# Reading the interface between a minibinder and a Wallemia A/B barrel protein

The target is a stress-response A/B barrel domain-containing protein from the fungus Wallemia. Its binding site is a largely hydrophobic face of β-sheet, bordered by loops and a short helical segment.

Target sequence: MPVAHIVLWKLKNKDQATLDVFKPLHALNGPTKLSLGEPLRPEKSGVYNYGLYSTFDSLDALNAYIVDPEHVKIVEQIKPLVETALAYDVEI

Starting design, a helical minibinder of 66 residues: MSEEEQRIVEAIADGLLDAFEENGVDEEEQNDILYFVYSLLARPNPDYFVFAYRYVERKKKKRKKQ

A model of the two together, with the target as the first chain:
Amino acid sequence: MPVAHIVLWKLKNKDQATLDVFKPLHALNGPTKLSLGEPLRPEKSGVYNYGLYSTFDSLDALNAYIVDPEHVKIVEQIKPLVETALAYDVEI
Amino acid sequence: MSEEEQRIVEAIADGLLDAFEENGVDEEEQNDILYFVYSLLARPNPDYFVFAYRYVERKKKKRKKQ
């Protein structure tokens, strides 16, 4: 069963150095689709100012991705740049 | 939008609404989250935003009926 993995962040700063830290997420294996970006309606998106929509072939694929060392390295770089994060995983 | 794309958007919407209900997310926070998710879905096709918005409005009305 395919799954969607959605993450919303409040970035401390939206400077280019911060956005560059997120870019390597596009190169990771695992996701069948991945989209990163800002909200179209920032004034209607509350505190969140950056987001990820991704899809995986299965929950097992998502779980493997979460613990993949290359993903973990990027997440560790992201953590100090983020004030808060929210994640949803949904069967699609 | 294809029928497949519609079903994917509907599945995402239903899953989020279920999560909001399970976690007691207030309506203002639900709307903030939903509007951002609509933006992410709309990146490949802006029709997704309107479709998701309308679908969620219908589903919220149905869920409030008991």
């Amino acid at each position: 069963m395919p799954v969607a993995h959605i993450v919303l962040w409040k970035l401390k700063n939206k400077d280019q150095a911060t956005l560059d830290v997120f870019k390597p997420l596009h190169a990771l294996n695992g996701p069948t689709k991945l989209s990163l970006g800002e909200p179209l309606r920032p004034e209607k998106s509350g505190v969140y100012n950056y987001g990820l929509y991704s899809t995986f072939d299965s929950l097992d694929a998502l779980n493997a991705y979460i613990v993949d060392p290359e993903h973990v390295k990027i997440v560790e770089q992201i953590k100090p740049l983020v004030e808060t994060a929210l994640a949803y995983d949904v069967e699609i | 939008m294809s029928e497949e794309e519609q079903r994917i958007v509907e599945a995402i919407a239903d899953g989020l609404l279920d999560a909001f209900e399970e976690n007691g997310v207030d309506e203002e926070e639900q709307n903030d989250i939903l509007y951002f998710v609509y933006s992410l879905l709309a990146r490949p096709n802006p029709d997704y935003f309107v479709f998701a918005y309308r679908y969620v409005e219908r589903k919220k009305k149905k869920r409030k009926k008991q």

The binder's first helix lies against target Ala4, Tyr53, Tyr88 and Ile92. Its second helix crosses the sheet at target Ile6 and Leu8 and follows a rim running from Glu38 to Tyr48, which includes the positively charged Arg41 and Lys44.

All structures and outcomes are computed rather than measured, with changes in binding reflecting how a structure prediction model rates each interface. Each variant is built from and compared with the parent, the best design so far.

## 1. F36A

F36A, in the second helix, is predicted to be deleterious. Binder Phe36 sits between sheet and rim, touching target Leu8, Glu38, Pro39, Ser45 and the stretch from Tyr48 to Gly51. Alanine reaches only Leu8, probably leaving this pocket underfilled. New backbone hydrogen bonds from the first helix to target Tyr88 apparently do not compensate.

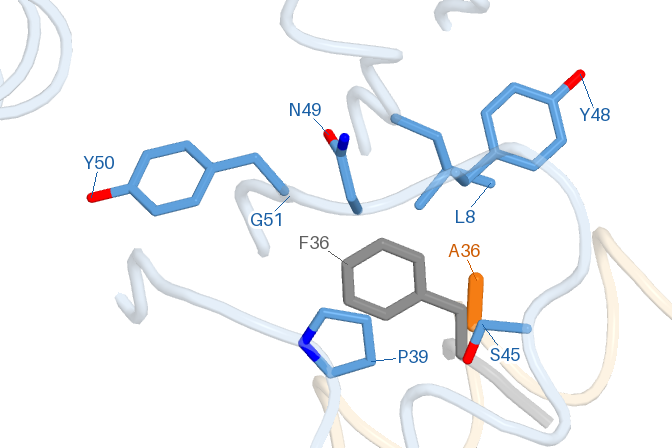
F36A, with the old side chain in gray, the new one in orange, and target residues including Leu8, Pro39 and Tyr48 in blue. In every panel, a dashed line is a polar contact in that particular model; only those that persist from model to model count as bonds in the text.

## 2. Y35D

With Y35D, the modelled interface improves. Binder Tyr35, on the second helix, rests against target Lys44. Aspartate keeps that contact and adds a salt bridge to target Arg41, so the gain plausibly comes from placing a negative charge beside the basic rim. This variant becomes the parent.

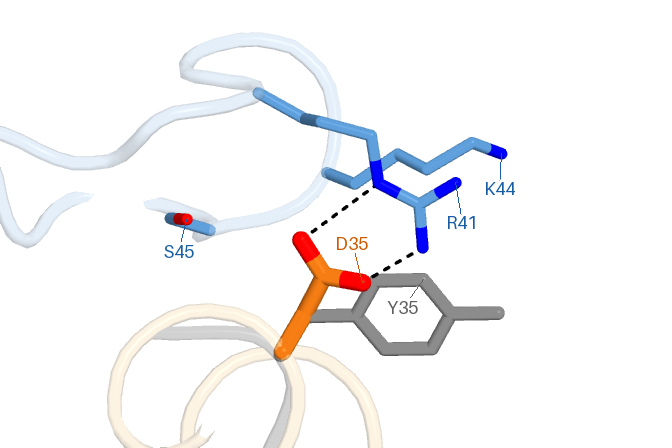
Y35D beside target Arg41, Lys44 and Ser45.

## 3. D32S and P44F

Together, D32S and P44F are predicted to be beneficial. Binder Ser32 keeps the aspartate's contact with target Ser45 but loses Gly46. At the end of the second helix, where Pro44 has no stable partner, Phe44 lies against target Lys33, Leu34, Ser35 and Tyr53. Covering more sheet with an aromatic ring is an attractive explanation, although neither mutation is tested alone. Both are carried forward.

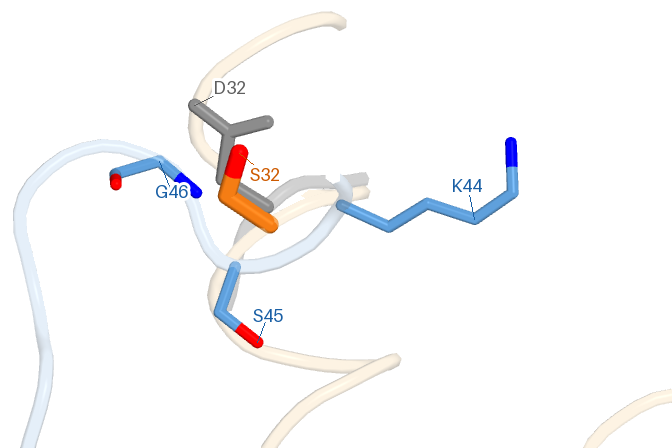
D32S near target Lys44, Ser45 and Gly46.

## 4. E29F and S39F

E29F with S39F is predicted to be strongly deleterious, and the binder can no longer be placed reliably. In the parent, binder Glu29 hydrogen-bonds to target Tyr48, while Ser39 fits against target Pro39 and bonds to the backbone of target Leu40. A phenylalanine side chain can make neither bond and may crowd the rim.

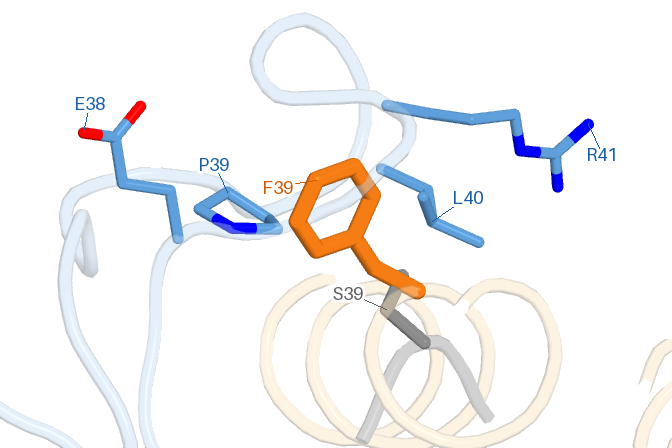
S39F overlaid on the parent's pose, with target Glu38, Pro39, Leu40 and Arg41.

## 5. A11Y, I12Y, D35K and A42R

Under A11Y, I12Y, D35K and A42R, the modelled interface deteriorates sharply. The parent's Ala11 and Ile12 touch target Ile92, and its Ala42 only grazes target Leu40. Larger residues may not fit there, and binder Lys35 would bring a like charge to target Arg41. Without a dependable model of the complex, these remain possibilities.

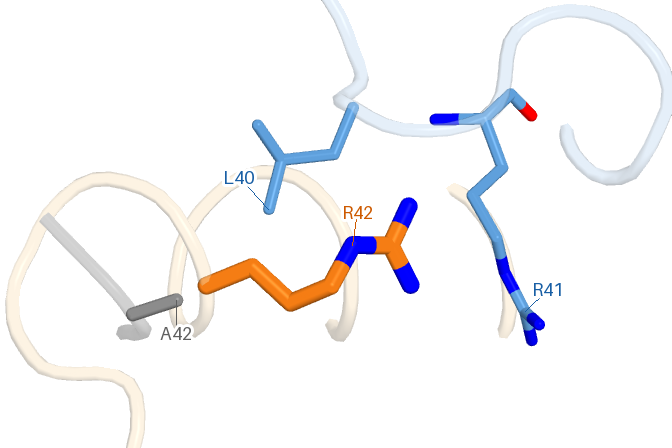
A42R beside target Leu40 and Arg41.

## 6. I8L, F36A, A42S and F49D

The combination of I8L, F36A, A42S and F49D is predicted to be highly deleterious, leaving the binding mode uncertain. Two binder rings disappear: Phe36 from the pocket, and Phe49, on the third helix, from against target Leu40 and Arg41. These losses seem likelier causes than the milder changes at binder Ile8, beside target Ile92, and at the peripheral Ala42.

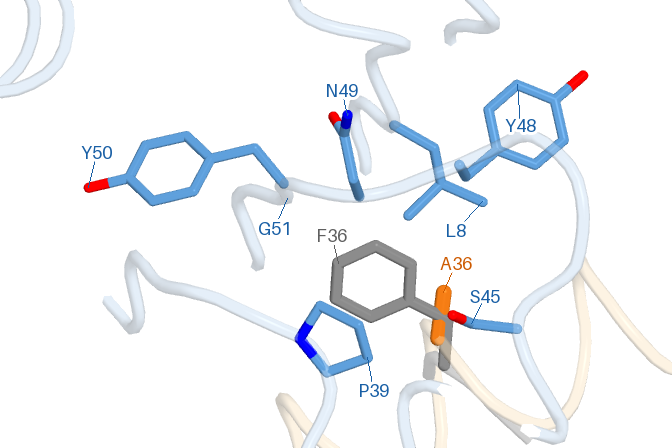
F36A among target Leu8, Pro39, Ser45 and Tyr48 to Gly51.

## 7. F36A

Applied alone to the current parent, F36A is predicted to be strongly deleterious. Binder Ala36 again retains only target Leu8, and binder Phe20 and Ile33 lose contact with target Tyr88. The mutations acquired since the start apparently cannot substitute for a filled pocket.

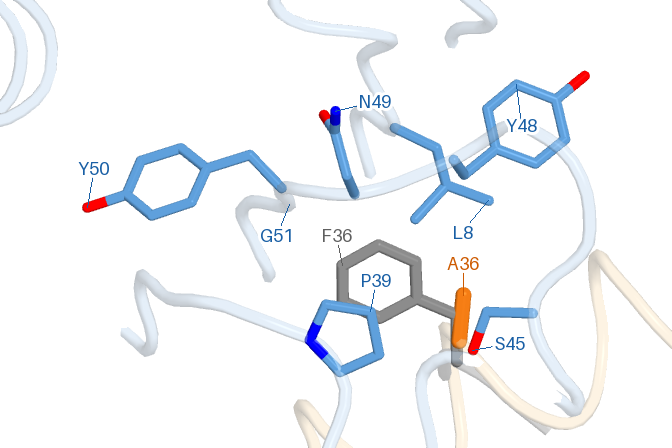
F36A with surrounding target residues, including Leu8, Tyr48 and Tyr50.

## 8. D35Y and F36A

When D35Y accompanies F36A, the modelled interface deteriorates greatly. Binder Tyr35 touches target Arg41 and Lys44 without the aspartate's salt bridge, and Ala36 reaches only target Leu8. Because F36A alone already gives a large predicted loss, this variant says little about tyrosine at position 35.

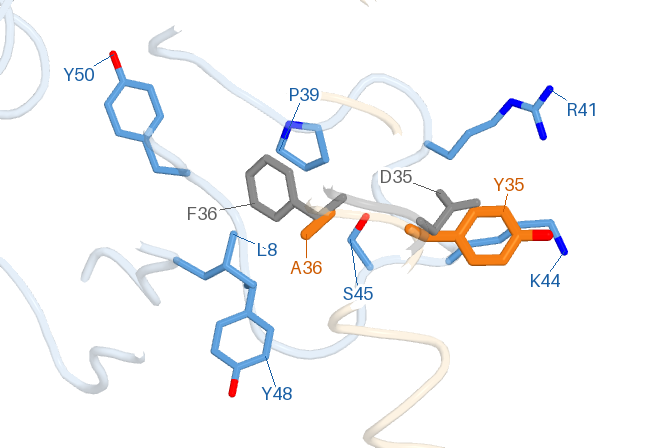
F36A and D35Y near target Leu8, Pro39, Arg41 and Lys44.

## 9. V50I

V50I is predicted to be neutral. Neither valine nor isoleucine at this third-helix position makes a persistent contact with the target, consistent with the extra methylene group mattering little. The parent keeps Val50.

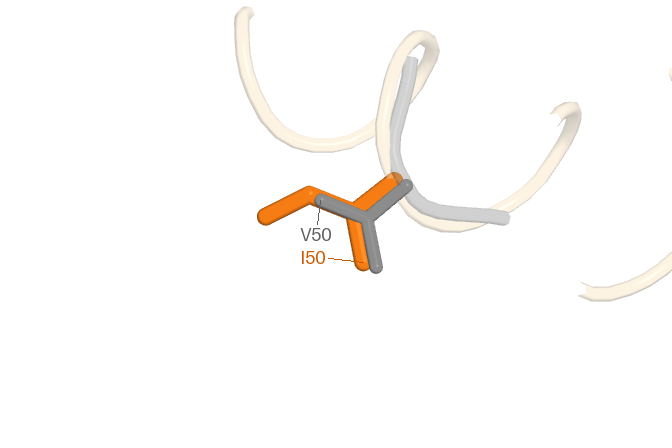
V50I, with no target residue close enough to draw.

## 10. L16P and F44W

Pairing L16P with F44W is predicted to be highly deleterious. Binder Trp44 touches the same target residues as phenylalanine, while Pro16 keeps target Tyr88 but loses Ile6. Proline lacks the amide hydrogen needed within a helix, so distortion of the first helix is a reasonable suspect, though the larger tryptophan could also contribute.

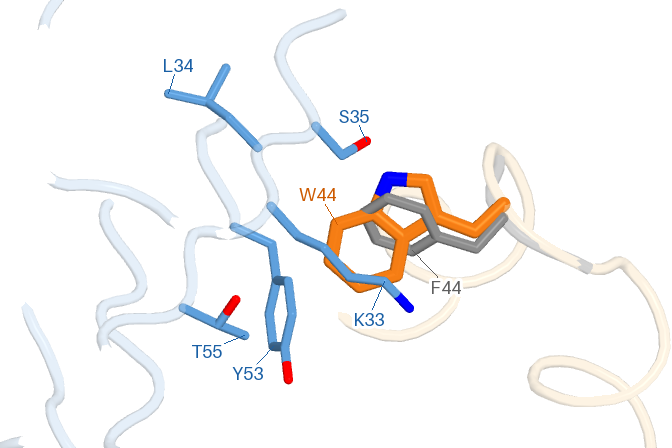
F44W beside target Lys33, Leu34, Ser35, Tyr53 and Thr55.

## 11. A19I, S39I, L40N and R43Y

With A19I, S39I, L40N and R43Y, the modelled interface deteriorates severely, and no trustworthy arrangement emerges. In the parent, binder Leu40 covers target Ser35, Gly51, Leu52 and Tyr53, a sheet patch where a polar asparagine may be costly to bury. The mutations also remove the binder Ser39 and Arg43 side chains, which hydrogen-bond to the target backbone, and enlarge binder Ala19 against target Tyr88.

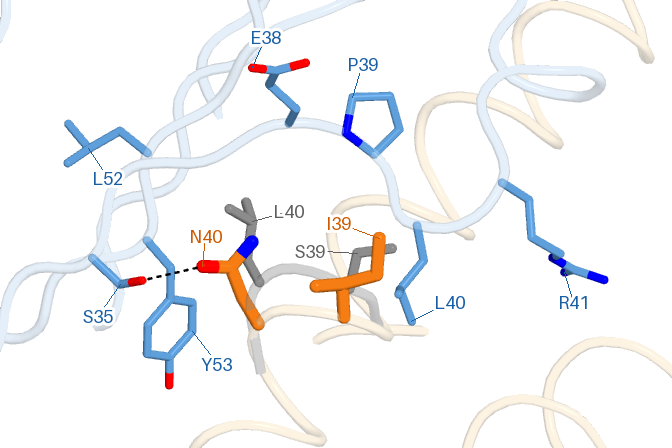
L40N and S39I near target Ser35, Pro39, Leu40 and Tyr53.

## 12. D35Q, F36A, R43E and F49D

D35Q, F36A, R43E and F49D are jointly predicted to be strongly deleterious, with the binder's position unresolved. Besides removing two rings, they neutralize the partner of target Arg41 and replace binder Arg43, which bonds to the backbone of target Leu36 and Glu38. F36A could suffice to explain the result, so the other effects cannot be judged.

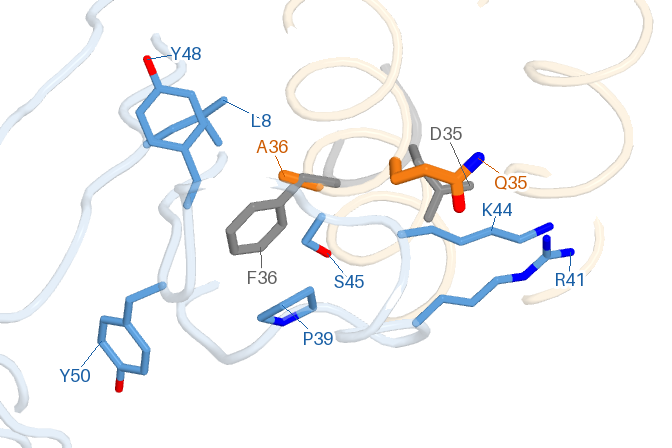
F36A and D35Q with target Leu8, Arg41, Lys44 and Tyr48.

## 13. S32D, D35Q, S39D and R43E

The variant carrying S32D, D35Q, S39D and R43E is predicted to be highly deleterious. Binder Asp32 regains target Gly46, and the salt bridge to target Arg41 passes from binder position 35 to Asp39, which loses the serine's contact with target Pro39. Binder Glu43 hydrogen-bonds to target Ser35 but lacks the arginine's bonds to the backbone, probably because a carboxylate cannot donate to carbonyl oxygens. New polar contacts need not repay the ones they displace.

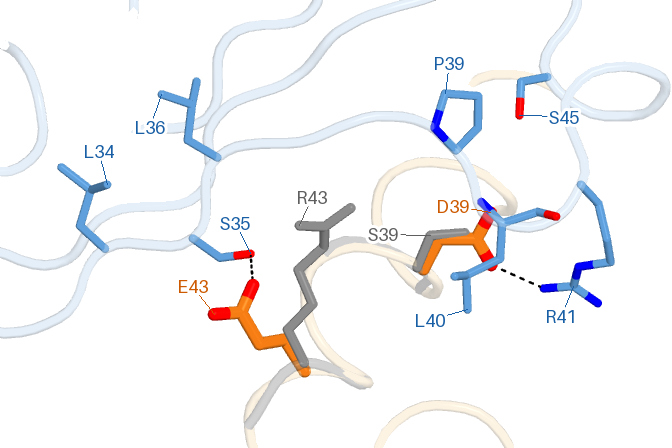
S39D and R43E beside target Ser35, Leu36, Pro39 and Arg41.

## 14. D35Q and F49D

With D35Q and F49D, the modelled interface deteriorates. Binder Gln35 still touches target Lys44 but gives up the salt bridge to Arg41. Binder Asp49 forms one instead, at the expense of the phenylalanine's packing against target Leu40 and Arg41. A relocated charge pair seems insufficient to replace both the original pair and the nonpolar contact.

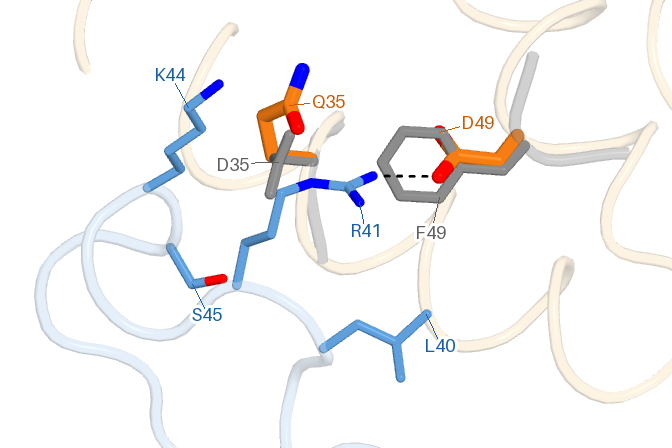
D35Q and F49D near target Leu40, Arg41, Lys44 and Ser45.

## 15. V37Y

V37Y is predicted to be strongly deleterious. Binder Val37 points from the second helix toward target Ile6. Tyrosine keeps that contact and adds target Tyr53, while neighboring binder Phe36 loses target Ser45. The contacts alone do not explain so large a drop, but the ring may be too bulky, or its hydroxyl too polar, for the space between helix and sheet.

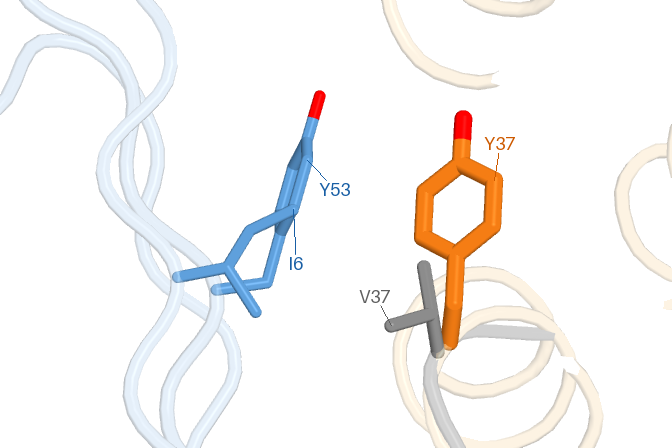
V37Y with target Ile6 and Tyr53.

## 16. A19S, D35T, L40K and R43E

Combining A19S, D35T, L40K and R43E is predicted to be severely deleterious and yields no convincing complex. Binder Lys40 would put a charge on the sheet patch that leucine covers, and Ser19 a hydroxyl against target Tyr88. The binder also loses the side chains that pair with target Arg41 and bond to the backbone of target Leu36 and Glu38. Any of these could contribute.

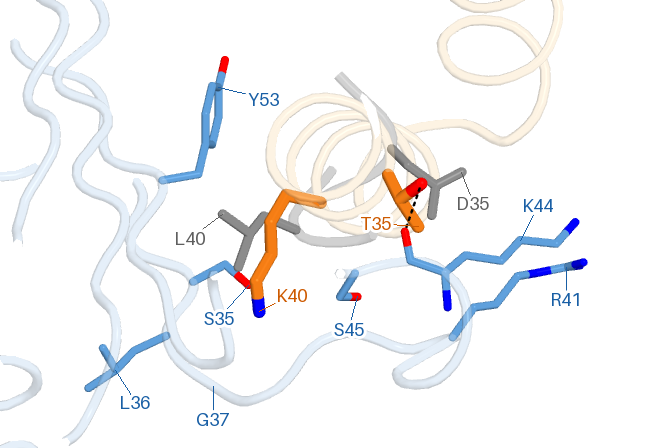
L40K and D35T near target Ser35, Arg41, Lys44 and Tyr53.

## 17. I12V, A13G, D35Y and V50I

With I12V, A13G, D35Y and V50I, the modelled interface improves. Binder Tyr35 gives up the salt bridge but lies along target Leu40, Arg41 and Lys44 and hydrogen-bonds to the Arg41 backbone, a fuller engagement than it has in the starting design. Binder Val12 keeps target Tyr53 and loses Ile92, while positions 13 and 50 remain without regular target contacts.

Since the opposite mutation is predicted to be beneficial in variant 2, the value of tyrosine here may depend on its surroundings, or the gain may come from the accompanying changes. All four mutations pass into the new parent.

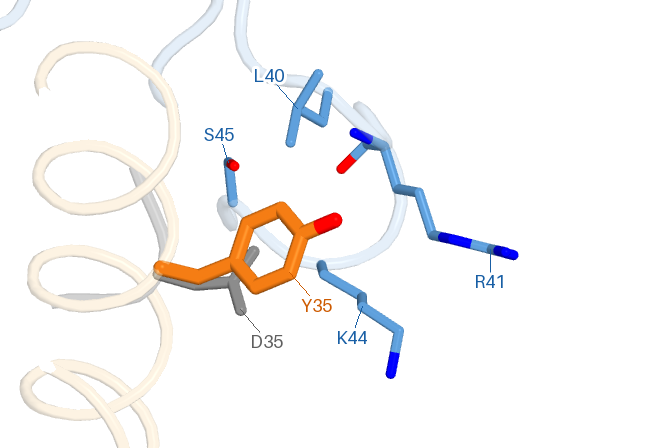
D35Y beside target Leu40, Arg41, Lys44 and Ser45.

## 18. V12Y, V37L, S39V and L40K

V12Y, V37L, S39V and L40K together are predicted to be strongly deleterious, and the docking becomes unreliable. The parent's Val12 and Val37 meet target Tyr53 and Ile6, respectively, where extra bulk may be hard to accommodate. Binder Val39 lacks the serine hydroxyl for bonding to the rim, and Lys40 again brings charge toward the sheet.

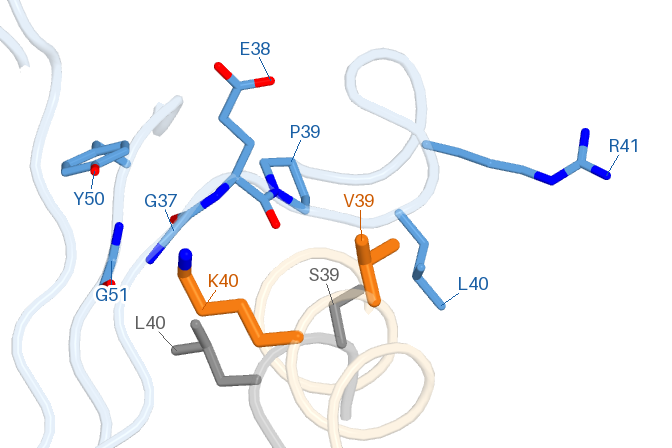
L40K and S39V overlaid on the parent's pose, with target Gly37 to Arg41, Tyr50 and Gly51.

## 19. E29R, Y35F, F36Y and S39N

Under E29R, Y35F, F36Y and S39N, the modelled interface deteriorates sharply, leaving no well-defined placement. Binder Glu29 only brushes target Tyr48 in this parent, so the other changes seem likelier causes. Binder Phe35 lacks the hydroxyl that can bond to the target Arg41 backbone, Tyr36 adds one to a closely packed pocket, and Asn39 needs more room than serine.

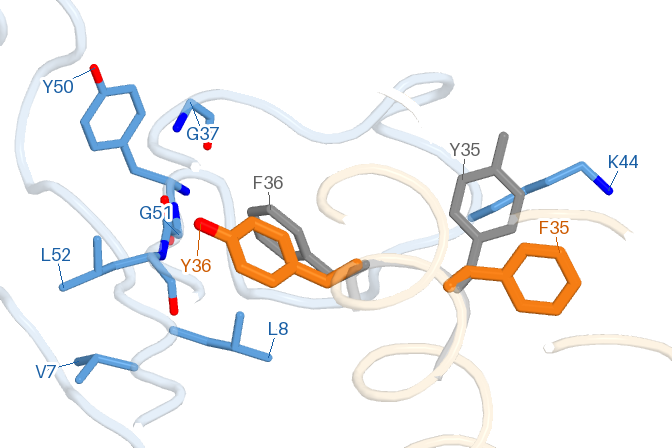
F36Y and Y35F near target Leu8, Gly37, Lys44 and Tyr50.

## The best design and what the target wants

Variant 17 is the best design overall, with a confidently modelled interface that is predicted to be far better than the starting one. It differs from the start by I12V, A13G, D32S, P44F and V50I, position 35 having returned to tyrosine.

Final sequence: MSEEEQRIVEAVGDGLLDAFEENGVDEEEQNSILYFVYSLLARFNPDYFIFAYRYVERKKKKRKKQ

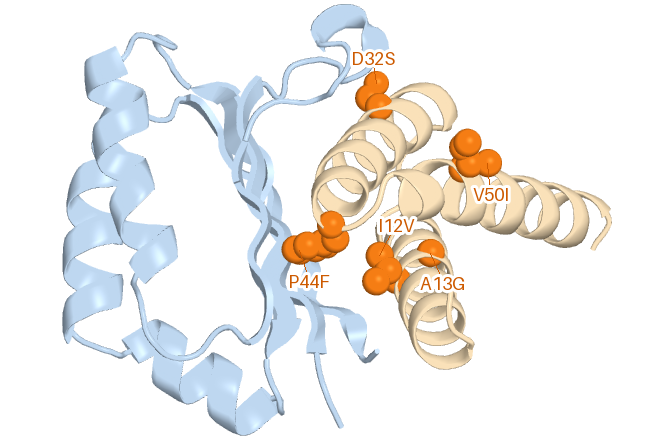
The final complex, with the target in pale blue, the binder in pale orange, and side chains that differ from the start as orange spheres.

The predictions favor a second helix whose hydrophobic side chains match the space available on the sheet. The clearest evidence, from single mutations, supports phenylalanine over alanine at binder position 36 and compact valine over tyrosine at 37. Combined mutations suggest keeping a nonpolar Leu40 and an aromatic Phe44 near target Ser35 and Tyr53. Binder Leu16, Ala19, Phe20 and Ile33 complete the nonpolar face around target Tyr88.

Along the rim, the favored designs hydrogen-bond to the target backbone through a small Ser39 and a long Arg43, and rest Phe49 on target Leu40, though none of these is tested alone. Binder position 35 can engage target Arg41 as either aspartate or tyrosine, depending on context.

The predictions argue against emptying the Phe36 pocket or crowding position 37. More tentatively, they disfavor bulkier residues at binder position 39, polar or charged ones at 40, acidic ones at 43 or 49, and proline within the first helix.